# Fitting a nanobody to a DUF3806 protein

The surface this nanobody covers is a patch of helix and adjoining loop, where charged side chains surround exposed tryptophans and other nonpolar groups. It belongs to a DUF3806 domain-containing protein from Intrasporangium chromatireducens. All structures and binding effects here are computed predictions, not measurements.

Target: MAVFGPSGFDEPQNLAELLHRHERLASWLAADGRALRHDRAGVAEVDSLLDGWRDDREIGPMVGNEVGPYLGCVVVDAVPEAHWSVRPNGQPVVSVAGQELNVIEIVARRLDTGHPRLPDVLDGATERR

Starting nanobody: EVQLVESGGGLVQAGGFLRLSCELRGSKVSLYPMAWFRQAPGKEREFVAGMYFKTEYAEFVKGRFTISRDNAKSTVYLQMSSLKPEDTAIYFCARGRPDELSSDESEYTYWGRGTQVTVSS

Predicted complex (target, then binder):
């Protein structure tokens, strides 16, 4: 995972560029003949594959960092007032209606406990507006 | 069990064509970086071409070789054209860790047994 530095040289457009690069995730979906979609159906497809990726010893550790930014991008696309921000520790989060979604940690919890389901996260963010 | 099976090697005249195939069993080719390496007699094994979400080629390839894959068949190909006697080598297929595509052979954990390519003048 890229670590965002403390310097003022980290531009918002550079953050958005880094967070929108889902090339590895797209390659993983292609293994099952799927294409990465940036909508609720895409989030549901990714969610359906998470347990298999989690159980792979090489891919599992990477899933949160690949899927979290993707989920965040779908939320930002779907919710007009949602936007990316960066915590003081460098972690990217999505701000929705004054609340923060730590999408990397949300995916980590989904991998650990089976919940929340990622489409439910998107639905919640959409309803919250 | 992860297994790589190369095929398509053989004897060919200079200027000729060959297509090498590498079937990945026990896994799927687009989950991981896949690469072709080669080793000529008395030489170090060297990177030829690799593919993950990007493709990379060694400088000596110069557009003569093309790497591709068929996800449904779990197979990676190396299309070789304009072959030269210096392309004579054993060609190995390799699968790496899902980090990044690398030209460093130490980043690859599974290897095929290799297939011989011999280019005569």
């Amino acid at each position: 995972m890229a670590v965002f530095g403390p310097s003022g040289f980290d531009e918002p457009q550079n953050l958005a560029e880094l967070l929108h690069r889902h090339e590895r995730l797209a390659s993983w979906l292609a293994a099952d003949g799927r294409a990465l979609r940036h909508d609720r159906a895409g989030v549901a497809e990714v969610d359906s594959l998470l347990d298999g990726w989690r159980d792979d010893r090489e891919i599992g550790p990477m899933v949160g960092n690949e899927v979290g930014p993707y989920l965040g991008c779908v939320v930002v696309d779907a919710v007009p007032e949602a936007h990316w921000s960066v915590r003081p520790n460098g972690q990217p989060v999505v701000s929705v209606a004054g609340q923060e979604l730590n999408v990397i940690e949300i995916v980590a919890r989904r991998l650990d406990t089976g919940h929340p389901r990622l489409p439910d996260v998107l639905d919640g963010a959409t309803e919250r507006r | 069990e992860v297994q790589l099976v190369e095929s398509g090697g053989g004897l060919v005249q200079a200027g000729g064509f060959l297509r090498l195939s590498c079937e990945l069993r026990g896994s799927k080719v687009s989950l991981y970086p896949m690469a072709w390496f080669r080793q000529a007699p008395g030489k170090e094994r060297e990177f030829v071409a690799g593919m993950y979400f990007k493709t990379e080629y060694a400088e000596f390839v110069k557009g003569r070789f093309t790497i591709s894959r068929d996800n449904a068949k779990s197979t990676v190909y190396l299309q070789m054209s304009s072959l030269k006697p210096e392309d004579t080598a054993i060609y190995f297929c390799a699968r790496g860790r899902p980090d990044e595509l690398s030209s460093d052979e130490s980043e690859y954990t599974y290897w095929g047994r290799g297939t011989q390519v011999t280019v005569s003048s």

Numbering is sequential along each chain, without an antibody scheme. Each round alters the current lead, initially the starting nanobody, and is judged against it.

## Round 1: L31I

Binder Leu31, in CDR1, packs against target Trp28, Ala31 and Ile59. Can its isomer isoleucine stand in?

Prediction: The modelled interface deteriorates sharply, and no reliable pose emerges. Branching nearer the backbone may fit poorly here.

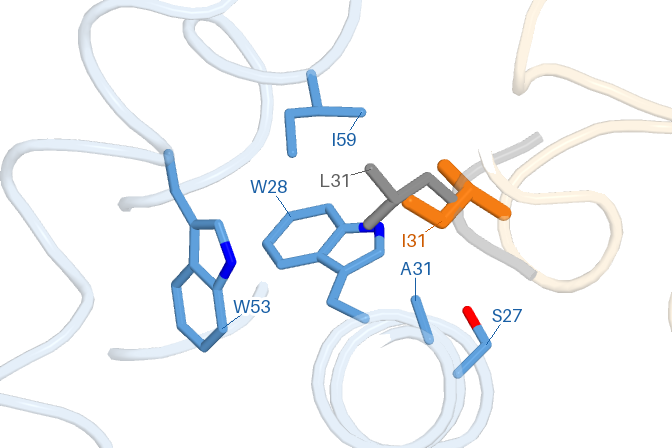
L31I near target Trp28, Ala31 and Ile59, with the old side chain gray, the new one orange and target residues blue. Dashes in these pictures mark polar contacts in a single prediction; some don't hold up in repeat predictions, and the text doesn't count them.

## Round 2: D99E

In CDR3, binder Asp99 hydrogen-bonds through its backbone to target Arg24. What does a longer acid do?

Prediction: D99E is predicted to improve binding and joins the current lead. The backbone bond persists, while binder Leu31 loses touch with target Ile59. These contacts do not explain the gain.

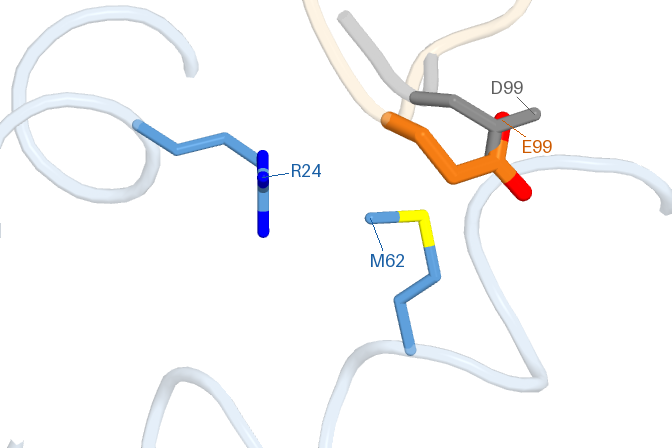
D99E beside target Arg24 and Met62.

## Round 3: R95Y

Binder Arg95, also in CDR3, forms a salt bridge with target Glu58. Could tyrosine serve?

Prediction: Binding is predicted to diminish greatly, with no dependable pose. A neutral ring probably cannot replace the charge pairing.

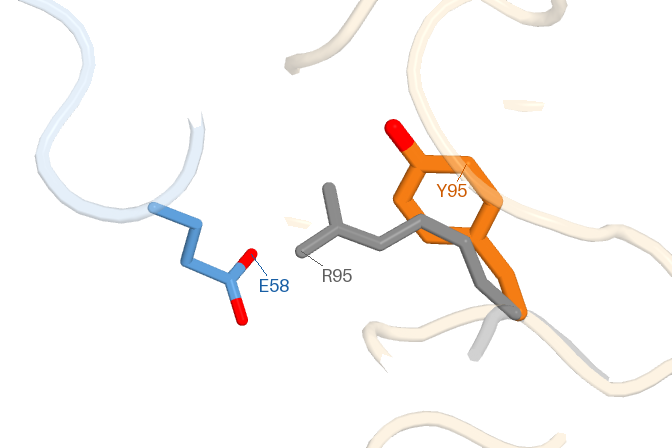
R95Y laid onto the earlier pose, near target Glu58.

## Round 4: Y32R

CDR1's Tyr32 hydrogen-bonds to target Asp56 and packs against target Glu58 and Ile59. How does arginine fare among these acids?

Prediction: The modelled interface deteriorates badly. Arginine forms a salt bridge with target Glu58 but leaves Asp56 and Ile59, and binder Ser30 loses its bonds to the target backbone. The new charge pair apparently cannot repay those losses.

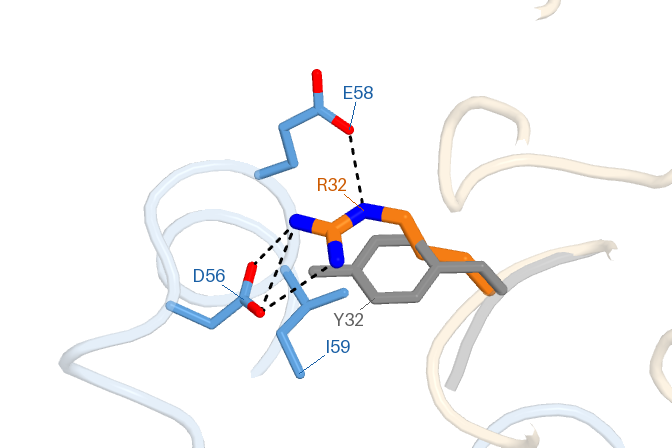
Y32R with target Asp56, Glu58 and Ile59.

## Round 5: Y52N

Binder Tyr52, in CDR2, rests against target Arg24 and hydrogen-bonds to target Trp28. Is a small polar amide enough?

Prediction: Y52N is predicted to impair binding severely, leaving the pose uncertain. Asparagine can hydrogen-bond but likely lacks the reach and flat packing face.

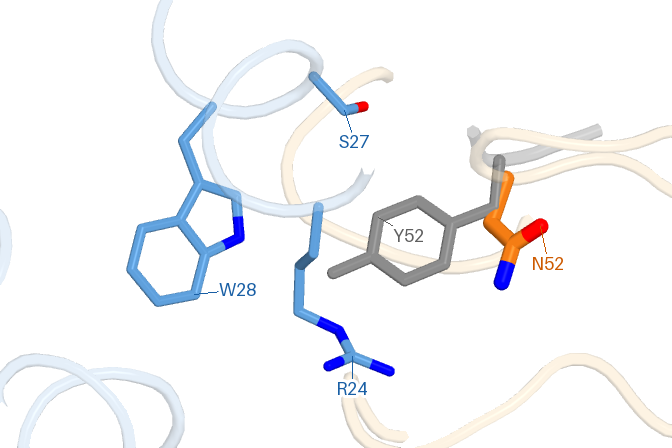
Y52N near target Arg24, Ser27 and Trp28.

## Round 6: R95L

What happens if nonpolar leucine replaces binder Arg95, the partner of target Glu58?

Prediction: Predicted binding diminishes. Leucine makes no lasting target contact, and binder Ser30 loses its bonds to the target backbone. The missing salt bridge is again the likely cause.

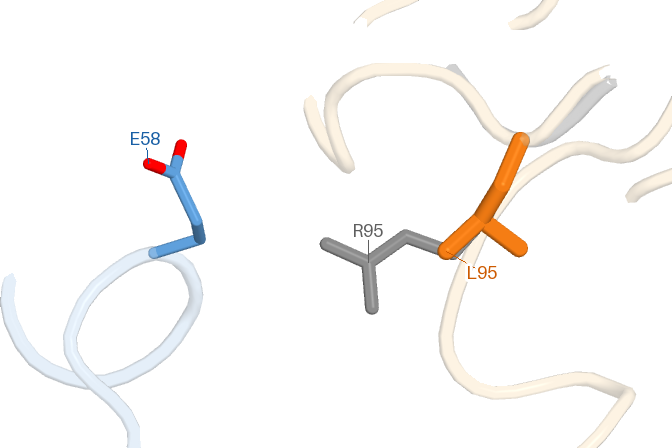
R95L beside target Glu58.

## Round 7: L31F

In the current lead, binder Leu31 touches target Trp28 and Ala31. How would a phenyl ring sit there?

Prediction: The modelled interface deteriorates. Phenylalanine keeps both contacts and adds target Trp53 and Ile59, but binder Tyr52 loses its bond to target Trp28. That loss may outweigh the extra packing.

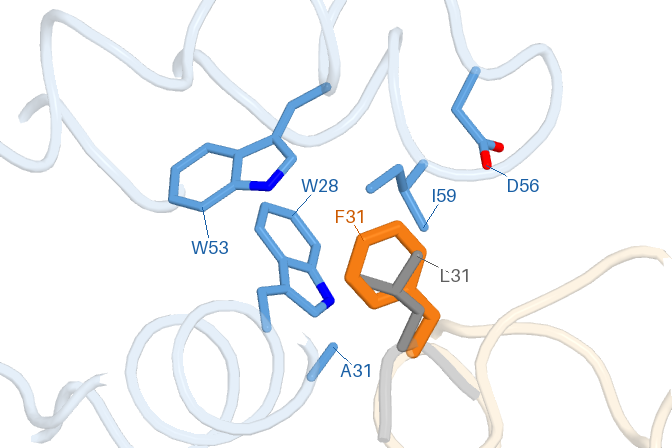
L31F among target Trp28, Ala31, Trp53 and Ile59.

## Round 8: Y52R

Can arginine, long and able to donate hydrogen bonds, take over binder Tyr52's contacts with target Arg24 and Trp28?

Prediction: Binding is predicted to diminish steeply, and no convincing pose appears. Besides removing the ring, the substitution may introduce repulsion from target Arg24.

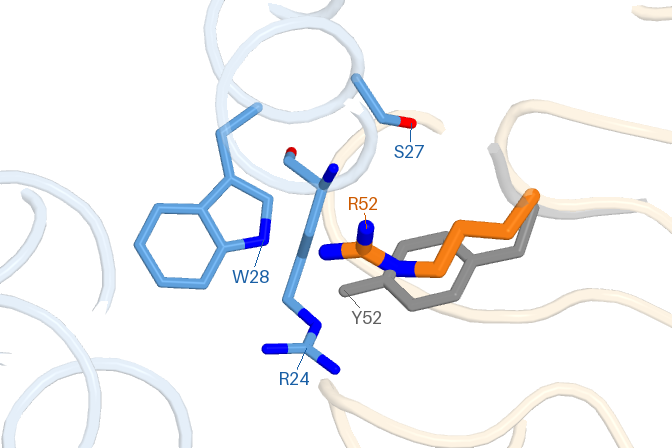
Y52R laid onto the earlier pose, near target Arg24 and Trp28.

## Round 9: Y52L

Binder Tyr52 offers packing to target Arg24 and a hydrogen bond to target Trp28. What about leucine, which can only pack?

Prediction: The modelled interface deteriorates greatly, again without a trustworthy pose. Taken together, the substitutions here suggest a need for tyrosine's ring, its hydroxyl or both.

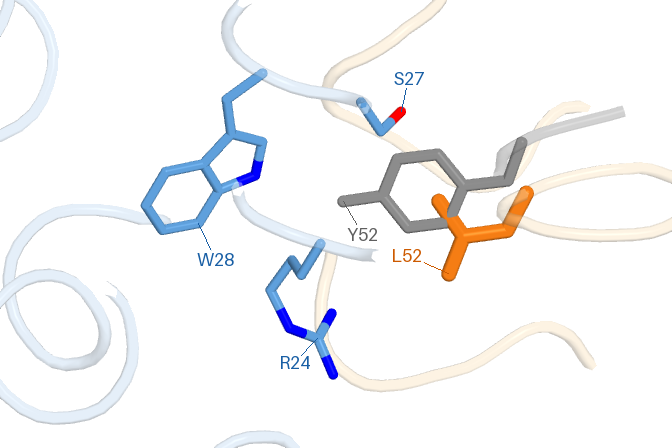
Y52L near target Arg24, Ser27 and Trp28.

## Round 10: S30L

CDR1's Ser30 hydrogen-bonds to the backbone of target Ser27 and Ala31 and packs on the latter; its own backbone also bonds to that serine. What does leucine bring?

Prediction: S30L is predicted to impair binding heavily. Leucine packs on target Trp28, the pose shifts, and binder Lys28 loses its salt bridge to target Asp32. New contacts with target Trp53 and Asp56 apparently cannot replace a hydroxyl nestled against the helix.

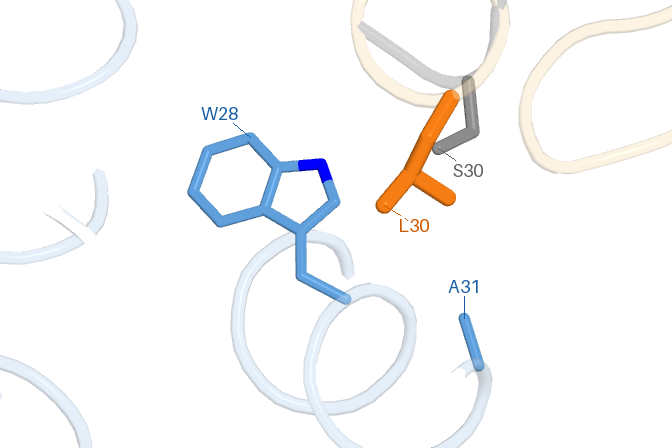
S30L near target Trp28 and Ala31, with the old binder laid onto the new pose.

## Round 11: K28T

Binder Lys28, in CDR1, lies against target Ala31 and pairs with target Asp32. Will threonine do?

Prediction: Predicted binding diminishes substantially. Threonine only grazes target Ala31, and binder Leu31 trades that alanine for target Ile59. Both length and positive charge probably matter.

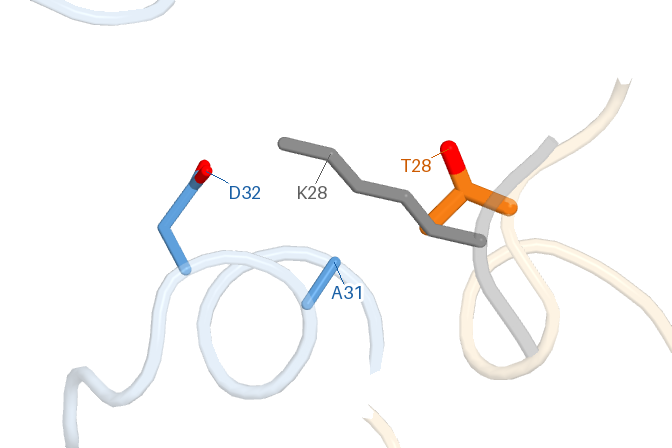
K28T beside target Ala31 and Asp32.

## Round 12: L31D

What if aspartate takes binder Leu31's place against target Trp28 and Ala31?

Prediction: The modelled interface deteriorates drastically, with no settled pose. Burying a charge among nonpolar groups, near target Asp56, is probably costly.

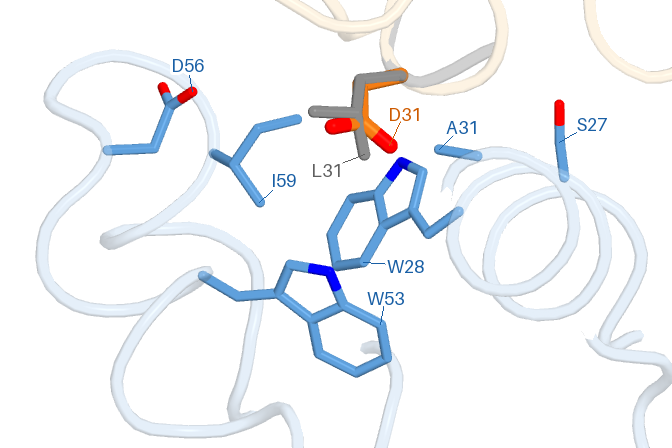
L31D laid onto the earlier pose, near target Trp28, Ala31 and Asp56.

## Round 13: L31I

Binder Leu31 still touches target Trp28 and Ala31. Does isoleucine behave differently now that D99E is present?

Prediction: It is again predicted to impair binding, though less severely. This time a pose forms, keeping both contacts and adding target Ile59. The contacts leave the decline unexplained.

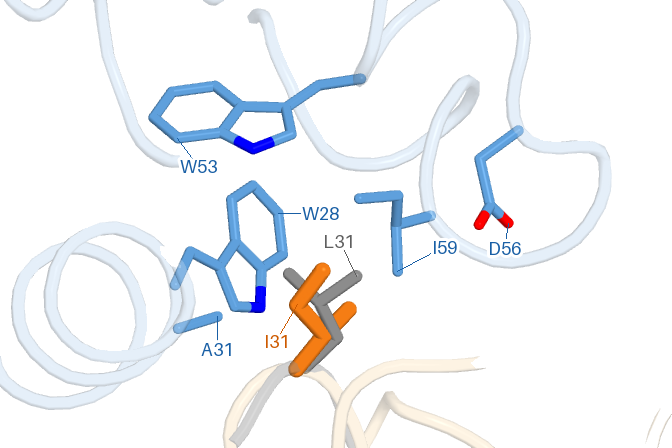
L31I with target Trp28, Ala31 and Ile59.

## Round 14: L31W

And what of tryptophan, the largest side chain, where binder Leu31 meets target Trp28 and Ala31?

Prediction: L31W is predicted to boost binding and enters the current lead. The indole leaves target Ala31 and spans target Trp28, Trp53, Asp56 and Ile59. Framework Asn71 takes over packing on target Ala31 from binder Ser30. Unlike phenylalanine, tryptophan reaches target Asp56 and preserves binder Tyr52's hydrogen bond, which may explain their different outcomes.

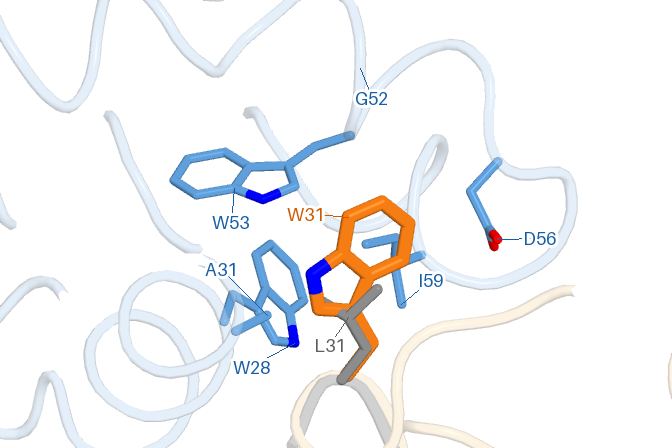
L31W among target Trp28, Trp53, Asp56 and Ile59.

## Round 15: S30W

Next door, binder Ser30 hydrogen-bonds to target Ser27 and Ala31. How does tryptophan fare here?

Prediction: The modelled interface deteriorates markedly. Tryptophan bonds to target Trp28's backbone and packs on that residue and target Ala31, but serine's bonds vanish, and binder Lys28 and Asn71 lose packing. As with leucine, bulk seems to disturb a close fit.

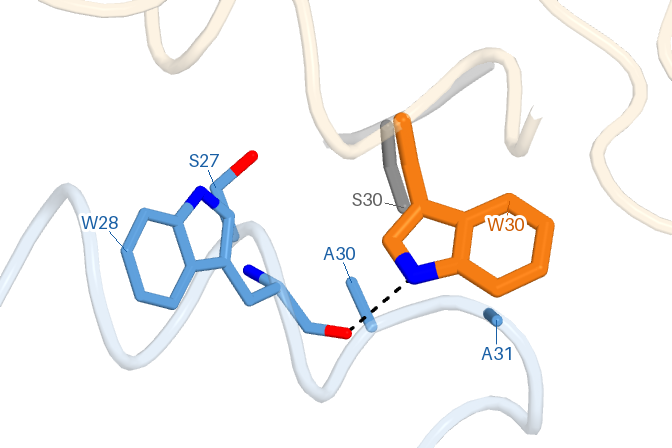
S30W near target Ser27, Trp28 and Ala31.

## Round 16: R95H

Could histidine maintain binder Arg95's link to target Glu58?

Prediction: R95H is predicted to impair binding strongly. Histidine finds no stable target partner, and binder Asn71 stops packing on target Ala30. Shorter and mostly neutral, it probably cannot sustain the salt bridge.

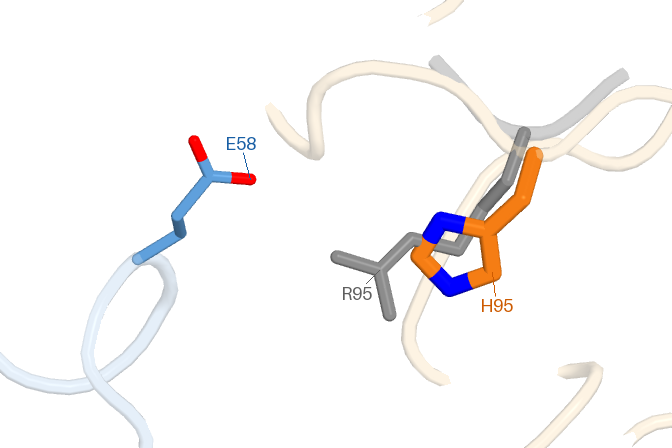
R95H beside target Glu58.

## Round 17: F53W

CDR2's Phe53 lies against target Glu23 and Arg24. What does a broader ring change?

Prediction: The modelled interface improves, and F53W is kept. The partners stay the same, so the reason is uncertain; indole may cover their long side chains more fully.

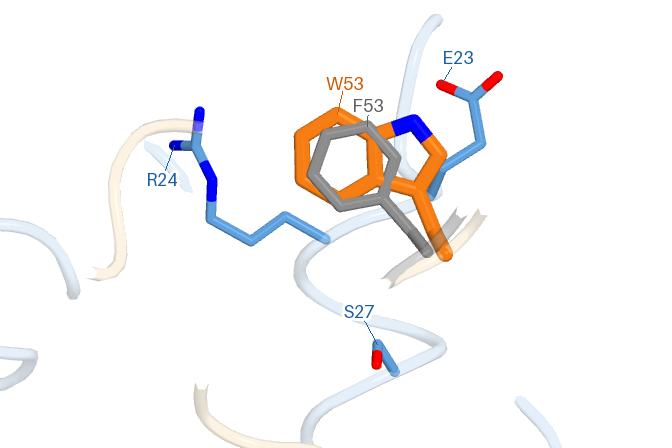
F53W against target Glu23 and Arg24.

## What this target wants

The best design carries L31W+F53W+D99E. It is predicted to bind far better than the start, with a confidently modelled interface.

Final nanobody: EVQLVESGGGLVQAGGFLRLSCELRGSKVSWYPMAWFRQAPGKEREFVAGMYWKTEYAEFVKGRFTISRDNAKSTVYLQMSSLKPEDTAIYFCARGRPEELSSDESEYTYWGRGTQVTVSS

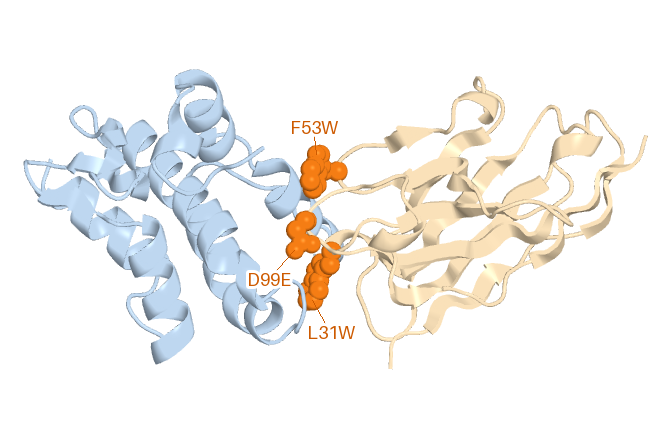
The final complex, target pale blue and binder pale orange, with side chains that differ from the start as orange spheres.

The predictions favor tryptophan at binder position 31, across the target's Trp28, Trp53 and Ile59, and at binder position 53, over target Glu23 and Arg24. They favor long, positive side chains opposite the acids: binder Lys28 for target Asp32, and binder Arg95 for target Glu58. Binder Tyr32 and Tyr52 combine packing with hydrogen bonds to target Asp56 and Trp28, respectively, while small, polar binder Ser30 fits against the helix backbone. Glutamate is preferred to aspartate at binder position 99, although its contact runs through the backbone. Binder Asn71 and Pro98 also make contacts but remain untested.

The predictions argue against bulk at binder position 30, isoleucine, phenylalanine or aspartate at 31, replacing either interface tyrosine, and giving up the salt bridges from 28 and 95. On this surface, an added contact often fails to make up for a disrupted hydrogen bond.